# Fitting a minibinder to a Leptospira polyketide cyclase

The site on this Leptospira polyketide cyclase mixes nonpolar side chains with polar loops and charged groups. A binder has to cover the greasy surface without stranding polar atoms away from water or a bonding partner. The candidate is a helical minibinder of 75 residues.

Target sequence: MKKFVVLTLAILSLFNCGNSAQEEKNKKLVLDFYKMALVDHKHREAADLYLSEDYKQHNPTVATGKEAFKEAFDGLFKVMPDASIEIKRALVDGNMVVVHSHLKLDKTSRGFAVVDIFRVEKDKVVEHWDVIQEIPENPKNENTMF

Starting binder: SREERREAILEEAEEPGELAADAFLEEQREEARENGPTPENSILLRFARQIKGVFKRRGRRAAERALDRLEEEER

Computed backbone of the complex, before any changes:
Amino acid sequence: MKKFVVLTLAILSLFNCGNSAQEEKNKKLVLDFYKMALVDHKHREAADLYLSEDYKQHNPTVATGKEAFKEAFDGLFKVMPDASIEIKRALVDGNMVVVHSHLKLDKTSRGFAVVDIFRVEKDKVVEHWDVIQEIPENPKNENTMF
Amino acid sequence: SREERREAILEEAEEPGELAADAFLEEQREEARENGPTPENSILLRFARQIKGVFKRRGRRAAERALDRLEEEER
């Protein structure tokens, strides 16, 4: 009984350590994708490297799939070549990664506060959700949205 | 004052950009209505309000550069 409990706790400890290391790997994967696609405007290459073939999109304005992702940002960057994104923070819990960022369509724009949620499986980004809020001209406080 | 007059000119220079943005965005809406939404027109329409702001500020910046050149030439 005691030996089995000690072994069980040791196994759970190793699993928890591996889970934490896998979480850091998941976060890095998403941040590398995010930077290549959205910061560096290499979205087509990023999609091929990081998105799964069955990549699922939950943003109601963008179709599911790798090609839809490529086409959406083809359009945006063609019209807004100076669009920029600044990552404010990223959080990970298991295979879910959350990125909080400031999107600006050009250097003069107030922009948007963006929260992107990604699911990671087998070292690929397989699923995405977002919430996007336009930064108002006259906020009620001085803390910013970041 | 000179500063007030300059600002009024710059504000007027935003109108061509606003009109261009309205025409561009309406074209995207018409395309989506006639042929269905595409990934490209969907993301552009998602950000329509701020895209319009960018077009307006592009017009303003062009006028600002022109005013700066004229003021330098008059010195």

All structures here are predicted, and the binding verdicts are computed from them, not measured. Each mutant is built on and compared with the reference, the best design so far. Target residues are labelled as such, and all others belong to the binder.

## 1. P39->V and R49->Y

The prediction for P39->V with R49->Y is a large setback. In the reference, helix 2 rests P39 against target A68, E71 and A72, while R49 forms a salt bridge with target E134. The mutant cannot be placed reliably on the target. Losing either the compact proline ring or the charge pair could be responsible, and neither swap is kept.

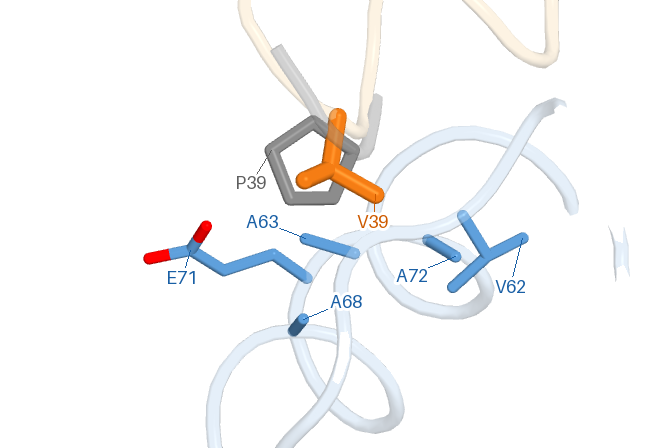
P39->V beside target A68, E71 and A72, with the old side chain in gray, the new one in orange and target residues in blue. These views use one predicted model apiece and draw its polar contacts as dashes; the discussion ignores those that don't recur across predictions.

## 2. R61->E

The R61->E mutant is predicted to engage the target more strongly than the reference does. Both arginine and glutamate at this helix 2 position only graze target T108, so direct contact does not explain the gain. Elsewhere, F47 and V54 pick up target L105, Q50 stops packing against target E134, and R57 trades its hydrogen bond to target S109 for packing. R61->E is carried forward.

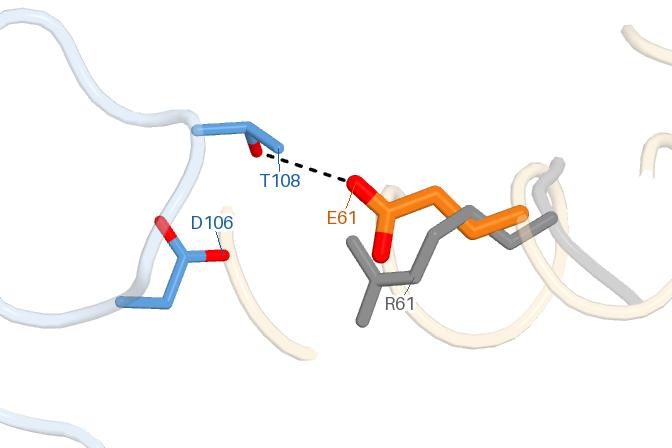
R61->E with target D106 and T108.

## 3. S42->N and L44->Y

With S42->N and L44->Y, the modelled complex is likely much looser than with the reference. S42 only brushes target T61, whereas N42 packs against it and hydrogen bonds to its backbone. Y44 keeps leucine's contact with target V79 and adds packing and a backbone hydrogen bond at target G75. F55 loses target M80. The new bonds may not repay the cost of stripping water from polar groups. Both swaps are dropped.

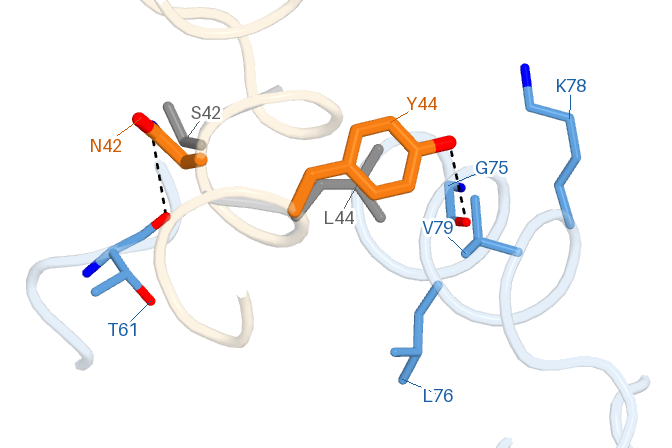
S42->N and L44->Y with target T61, G75 and V79.

## 4. P16->V and V54->S

Once P16->V and V54->S are made, the binder is expected to grip far more tightly than the reference. Position 16, in helix 1, has no lasting target contact before or after. V54, in helix 2, lies against target M80, L105 and D106; serine gives up the leucine but hydrogen bonds to the aspartate.

I51 gains target V79, and F55 loses target M80. R57 moves toward target D106 and K107, losing its hydrogen bond to target T108 and its packing with target S109. A small hydroxyl plausibly suits the acidic loop residue, and removing a proline may steady helix 1, but the effects cannot be separated. Both swaps join the reference.

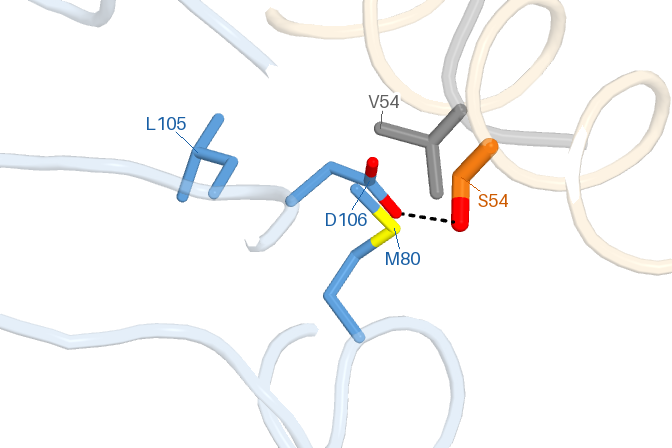
V54->S with target M80, L105 and D106.

## 5. I43->F and Q50->A

Carrying I43->F and Q50->A, the binder is predicted to associate far less readily than the reference. I43 sits on target A72 and L76. Phenylalanine also reaches target V62 and F73, and its backbone bonds to that of target T61. A50 retains glutamine's contacts with target L105 and F112. However, P39 loses target A72 and I51 loses target V79, suggesting that the helix seats differently. The reference stands.

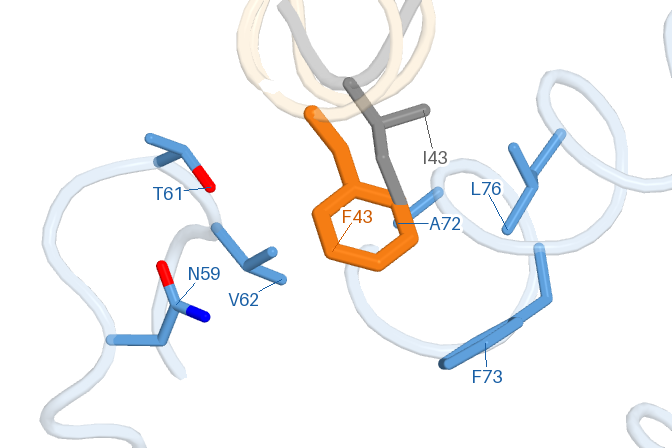
I43->F with target T61, V62, A72, F73 and L76.

## 6. R46->Q

Built from the reference, the R46->Q mutant is computed to be much the weaker binder. Both side chains lie against target T61, and glutamine adds a hydrogen bond to it. The contacts offer no clear cause, though arginine's length or positive charge may matter. R46 stays.

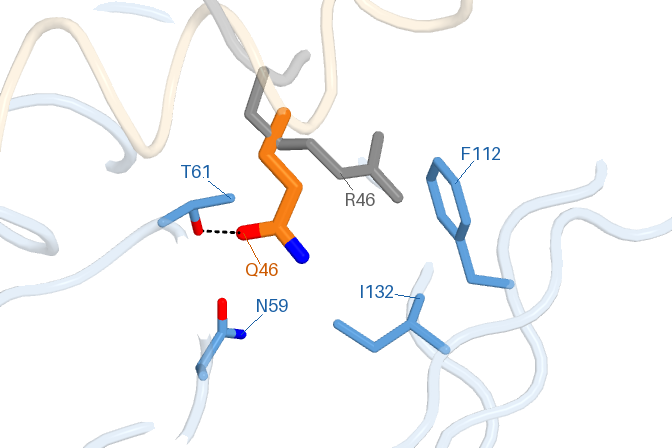
R46->Q with target N59, T61, F112 and I132.

## 7. L44->Y and F47->Y

Together, L44->Y and F47->Y amount to a predicted setback. Y44 keeps target V79 and again bonds to the backbone of target G75, while E40 gains a salt bridge with target K78. Y47 touches target L105 and F112, as phenylalanine does. Hydroxyls may be unwelcome on these nonpolar surfaces despite the added bonds. Neither swap is retained.

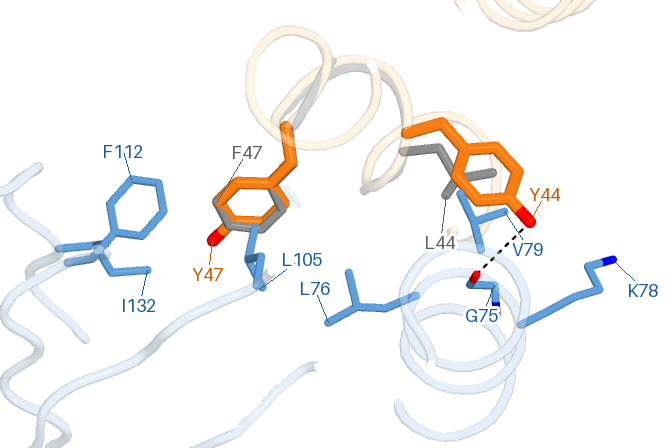
L44->Y and F47->Y with target G75, V79, L105 and F112.

## 8. F47->Y

In the model, F47->Y alone engages the target far less strongly than the reference does. The ring keeps target L105 and F112 and adds target L76 and L103, while R57 loses packing with target D106 and K107. The hydroxyl finds no evident partner among these greasy neighbours, so burying it probably carries a cost. F47 stays.

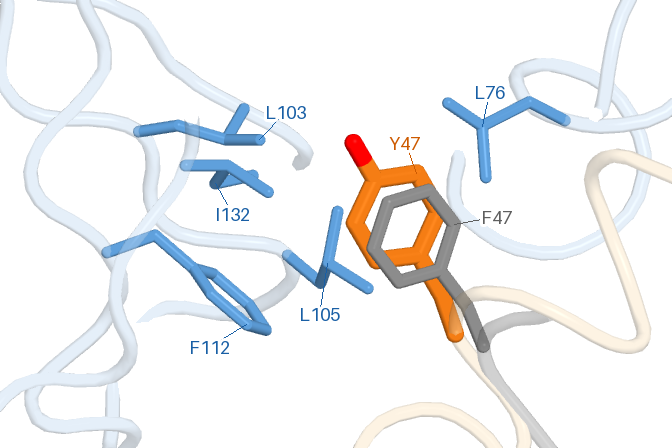
F47->Y with target L76, L103, L105 and F112.

## 9. Q50->A

The predicted complex bearing Q50->A is likely looser than the reference complex. Alanine still meets target L105 and F112, but presumably covers less of them. It also lacks the amide that hydrogen bonds to target E134 in several other designs, including the start. The swap is set aside.

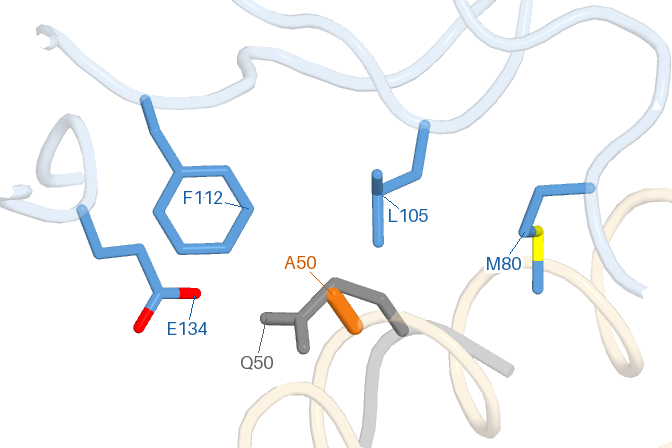
Q50->A with target L105, F112 and E134.

## 10. F55->I

After F55->I, the binder is expected to hold the target far more loosely than the reference does. F55 leans on target V79, whereas isoleucine makes no consistent contact, and R57 loses packing with target D106 and K107. The shorter, branched side chain apparently lacks the necessary reach. F55 is retained.

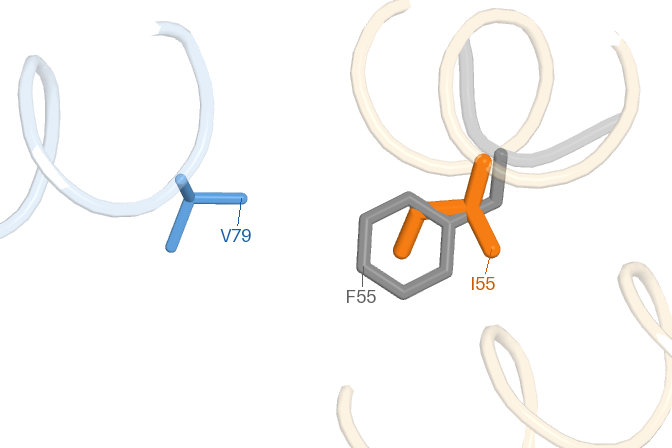
F55->I with target V79.

## 11. R58->M

The R58->M mutant is modelled as associating much less readily than the reference. R58 donates a hydrogen bond to the backbone of target V79. Methionine has no equivalent donor and loses steady contact, while S54 and R57 both lose packing with target D106. Arginine seems to pin this end of the interface, and it stays.

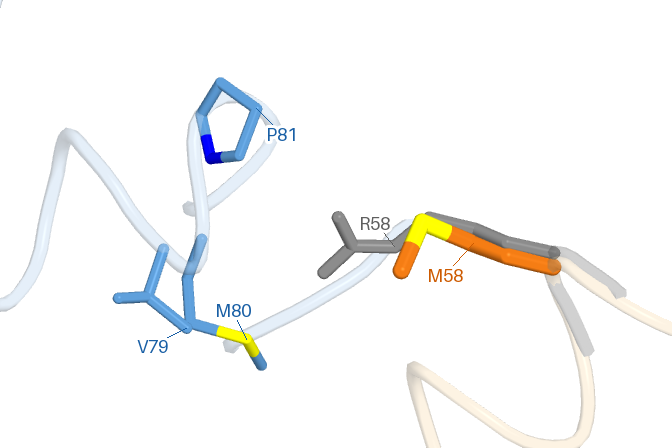
R58->M with target V79, M80 and P81.

## 12. E40->A and R46->F

Adding E40->A and R46->F to the reference gives a weaker predicted binder. E40 rests on target G75, whereas alanine only skims target E71, A72 and G75. F46 keeps target T61 and adds target I132, but I51 loses target V79, and S54 and R57 lose packing with target D106. Gains in one region may come at another's expense, though neither swap can be singled out. Both are dropped.

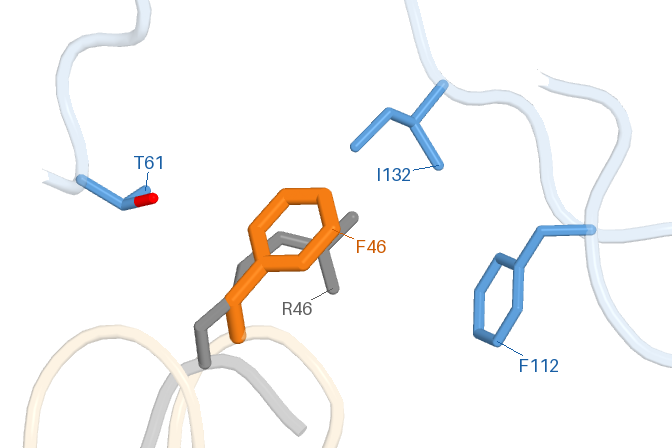
R46->F with target T61, F112 and I132.

## 13. L44->Y

On its own, L44->Y is a large computed setback. Tyrosine preserves the contact with target V79 and bonds to the backbone of target G75, and E40 pairs with target K78. These gains do not explain the result; the ring's bulk or polarity may be the problem. L44 stays.

This swap could account for mutant 3, leaving S42->N unresolved. Mutant 7, with both tyrosines, suffers less than either single mutant, so the penalties do not simply add.

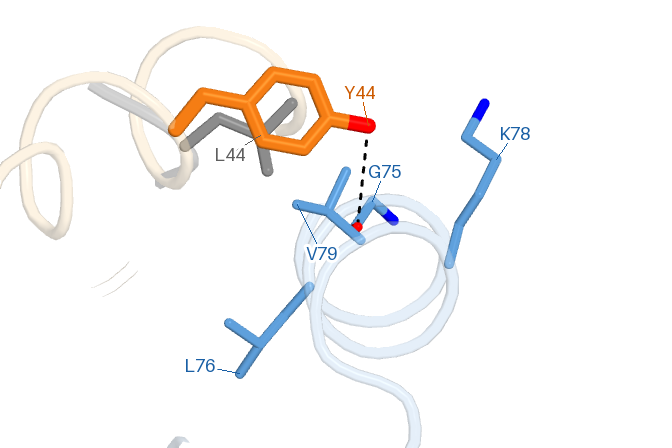
L44->Y with target G75, K78 and V79.

## 14. P39->L and I51->Q

The mutant with P39->L and I51->Q is predicted to engage far more weakly than the reference. P39 normally meets target A68, E71 and A72, and I51 covers target V79 and M80. No trustworthy bound arrangement emerges for the mutant. Leucine may crowd the target helix, or glutamine may be too polar for the nonpolar pair. Neither is kept.

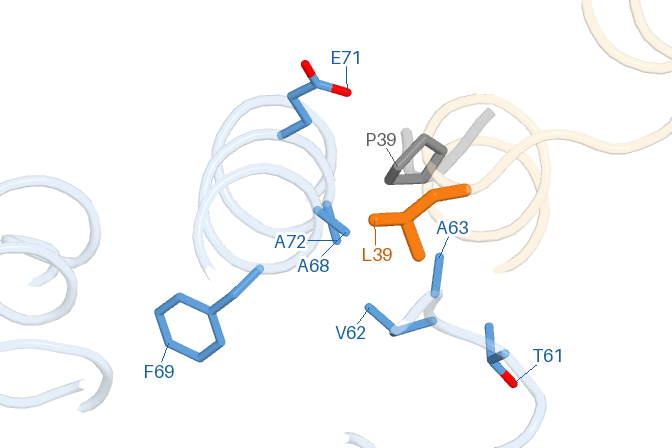
P39->L, with the mutant laid onto the reference pose, beside target A68, E71 and A72.

## 15. F47->L

With F47->L, the computed complex is likely far looser than with the reference. F47 lies against target L105 and F112, but the leucine mutant has no dependable placement. Since tyrosine also fares poorly, this position seems to need both aromatic size and a nonpolar tip. The reference is unchanged.

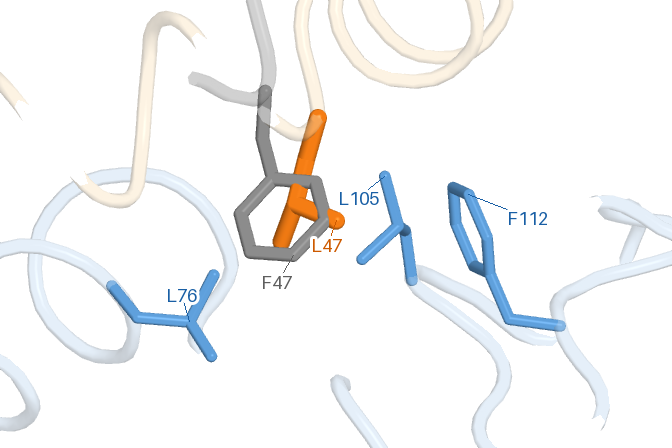
F47->L with target L76, L105 and F112.

## 16. I43->F

Once I43->F is made alone, the predicted grip is far looser than that of the reference. The ring adds target V62 and F73 to isoleucine's contacts with target A72 and L76, while P39 again loses target A72. Extra bulk may lever the start of helix 2 out of place, which could also explain much of mutant 5. I43 stays.

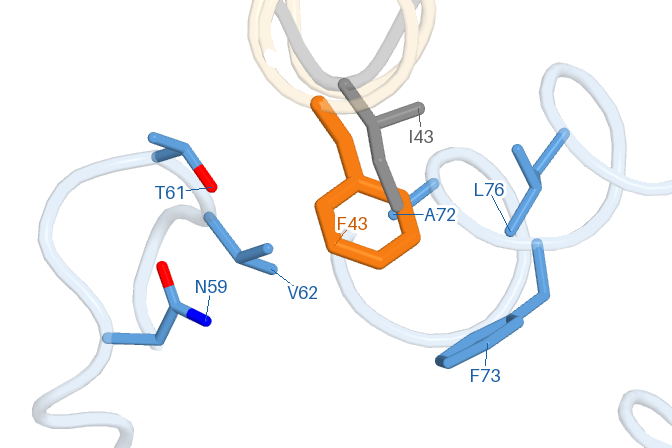
I43->F with target V62, A72, F73 and L76.

## 17. I51->L and R57->P

Built with I51->L and R57->P, this mutant is predicted to bind much more weakly than the reference. I51 covers target V79 and M80, while R57 runs along target D106, K107 and T108, forming a salt bridge with the aspartate. The mutant's position on the target is uncertain. Proline removes the charge and may distort the helix, but leucine's different branching could also contribute. Both swaps are discarded.

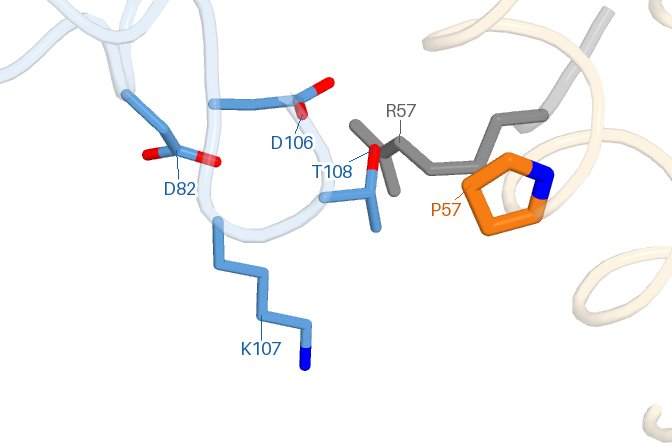
R57->P with target D82, D106, K107 and T108.

## What this target wants

The best design is mutant 4, which carries P16->V, V54->S and R61->E and is predicted to bind far better than the start.

Final binder: SREERREAILEEAEEVGELAADAFLEEQREEARENGPTPENSILLRFARQIKGSFKRRGREAAERALDRLEEEER

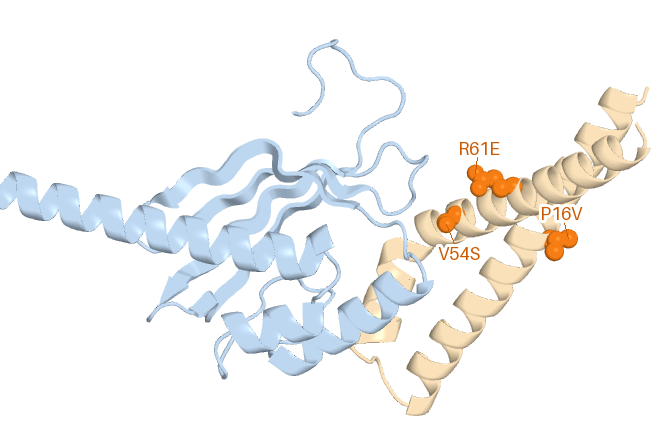
The final complex, with the target in pale blue, the binder in pale orange and the side chains from P16->V, V54->S and R61->E as orange spheres.

The predictions favor an interface carried by helix 2, with a closely fitted nonpolar centre. Medium-sized aliphatic side chains suit I43, on target A72 and L76, and L44, on target V79. Phenylalanine suits position 47, against target L105 and F112, and position 55, reaching target V79. Compact P39 and nonpolar I51 also appear worth keeping, though they are changed only in pairs.

Around that centre, the predictions favor polar side chains: R46 at target T61, glutamine at 50, and R58 bonding to the backbone of target V79. Paired swaps give less direct support to R49 opposite target E134, and to S54 and R57 at target D106. E61 and possibly V16 help with little or no target contact.

The changes to avoid are larger rings at 43 and 44, a hydroxyl at 47, smaller side chains at 47, 50 and 55, and loss of arginine at 46 or 58. Extra contacts or hydrogen bonds alone are a poor guide to tighter predicted binding at this site.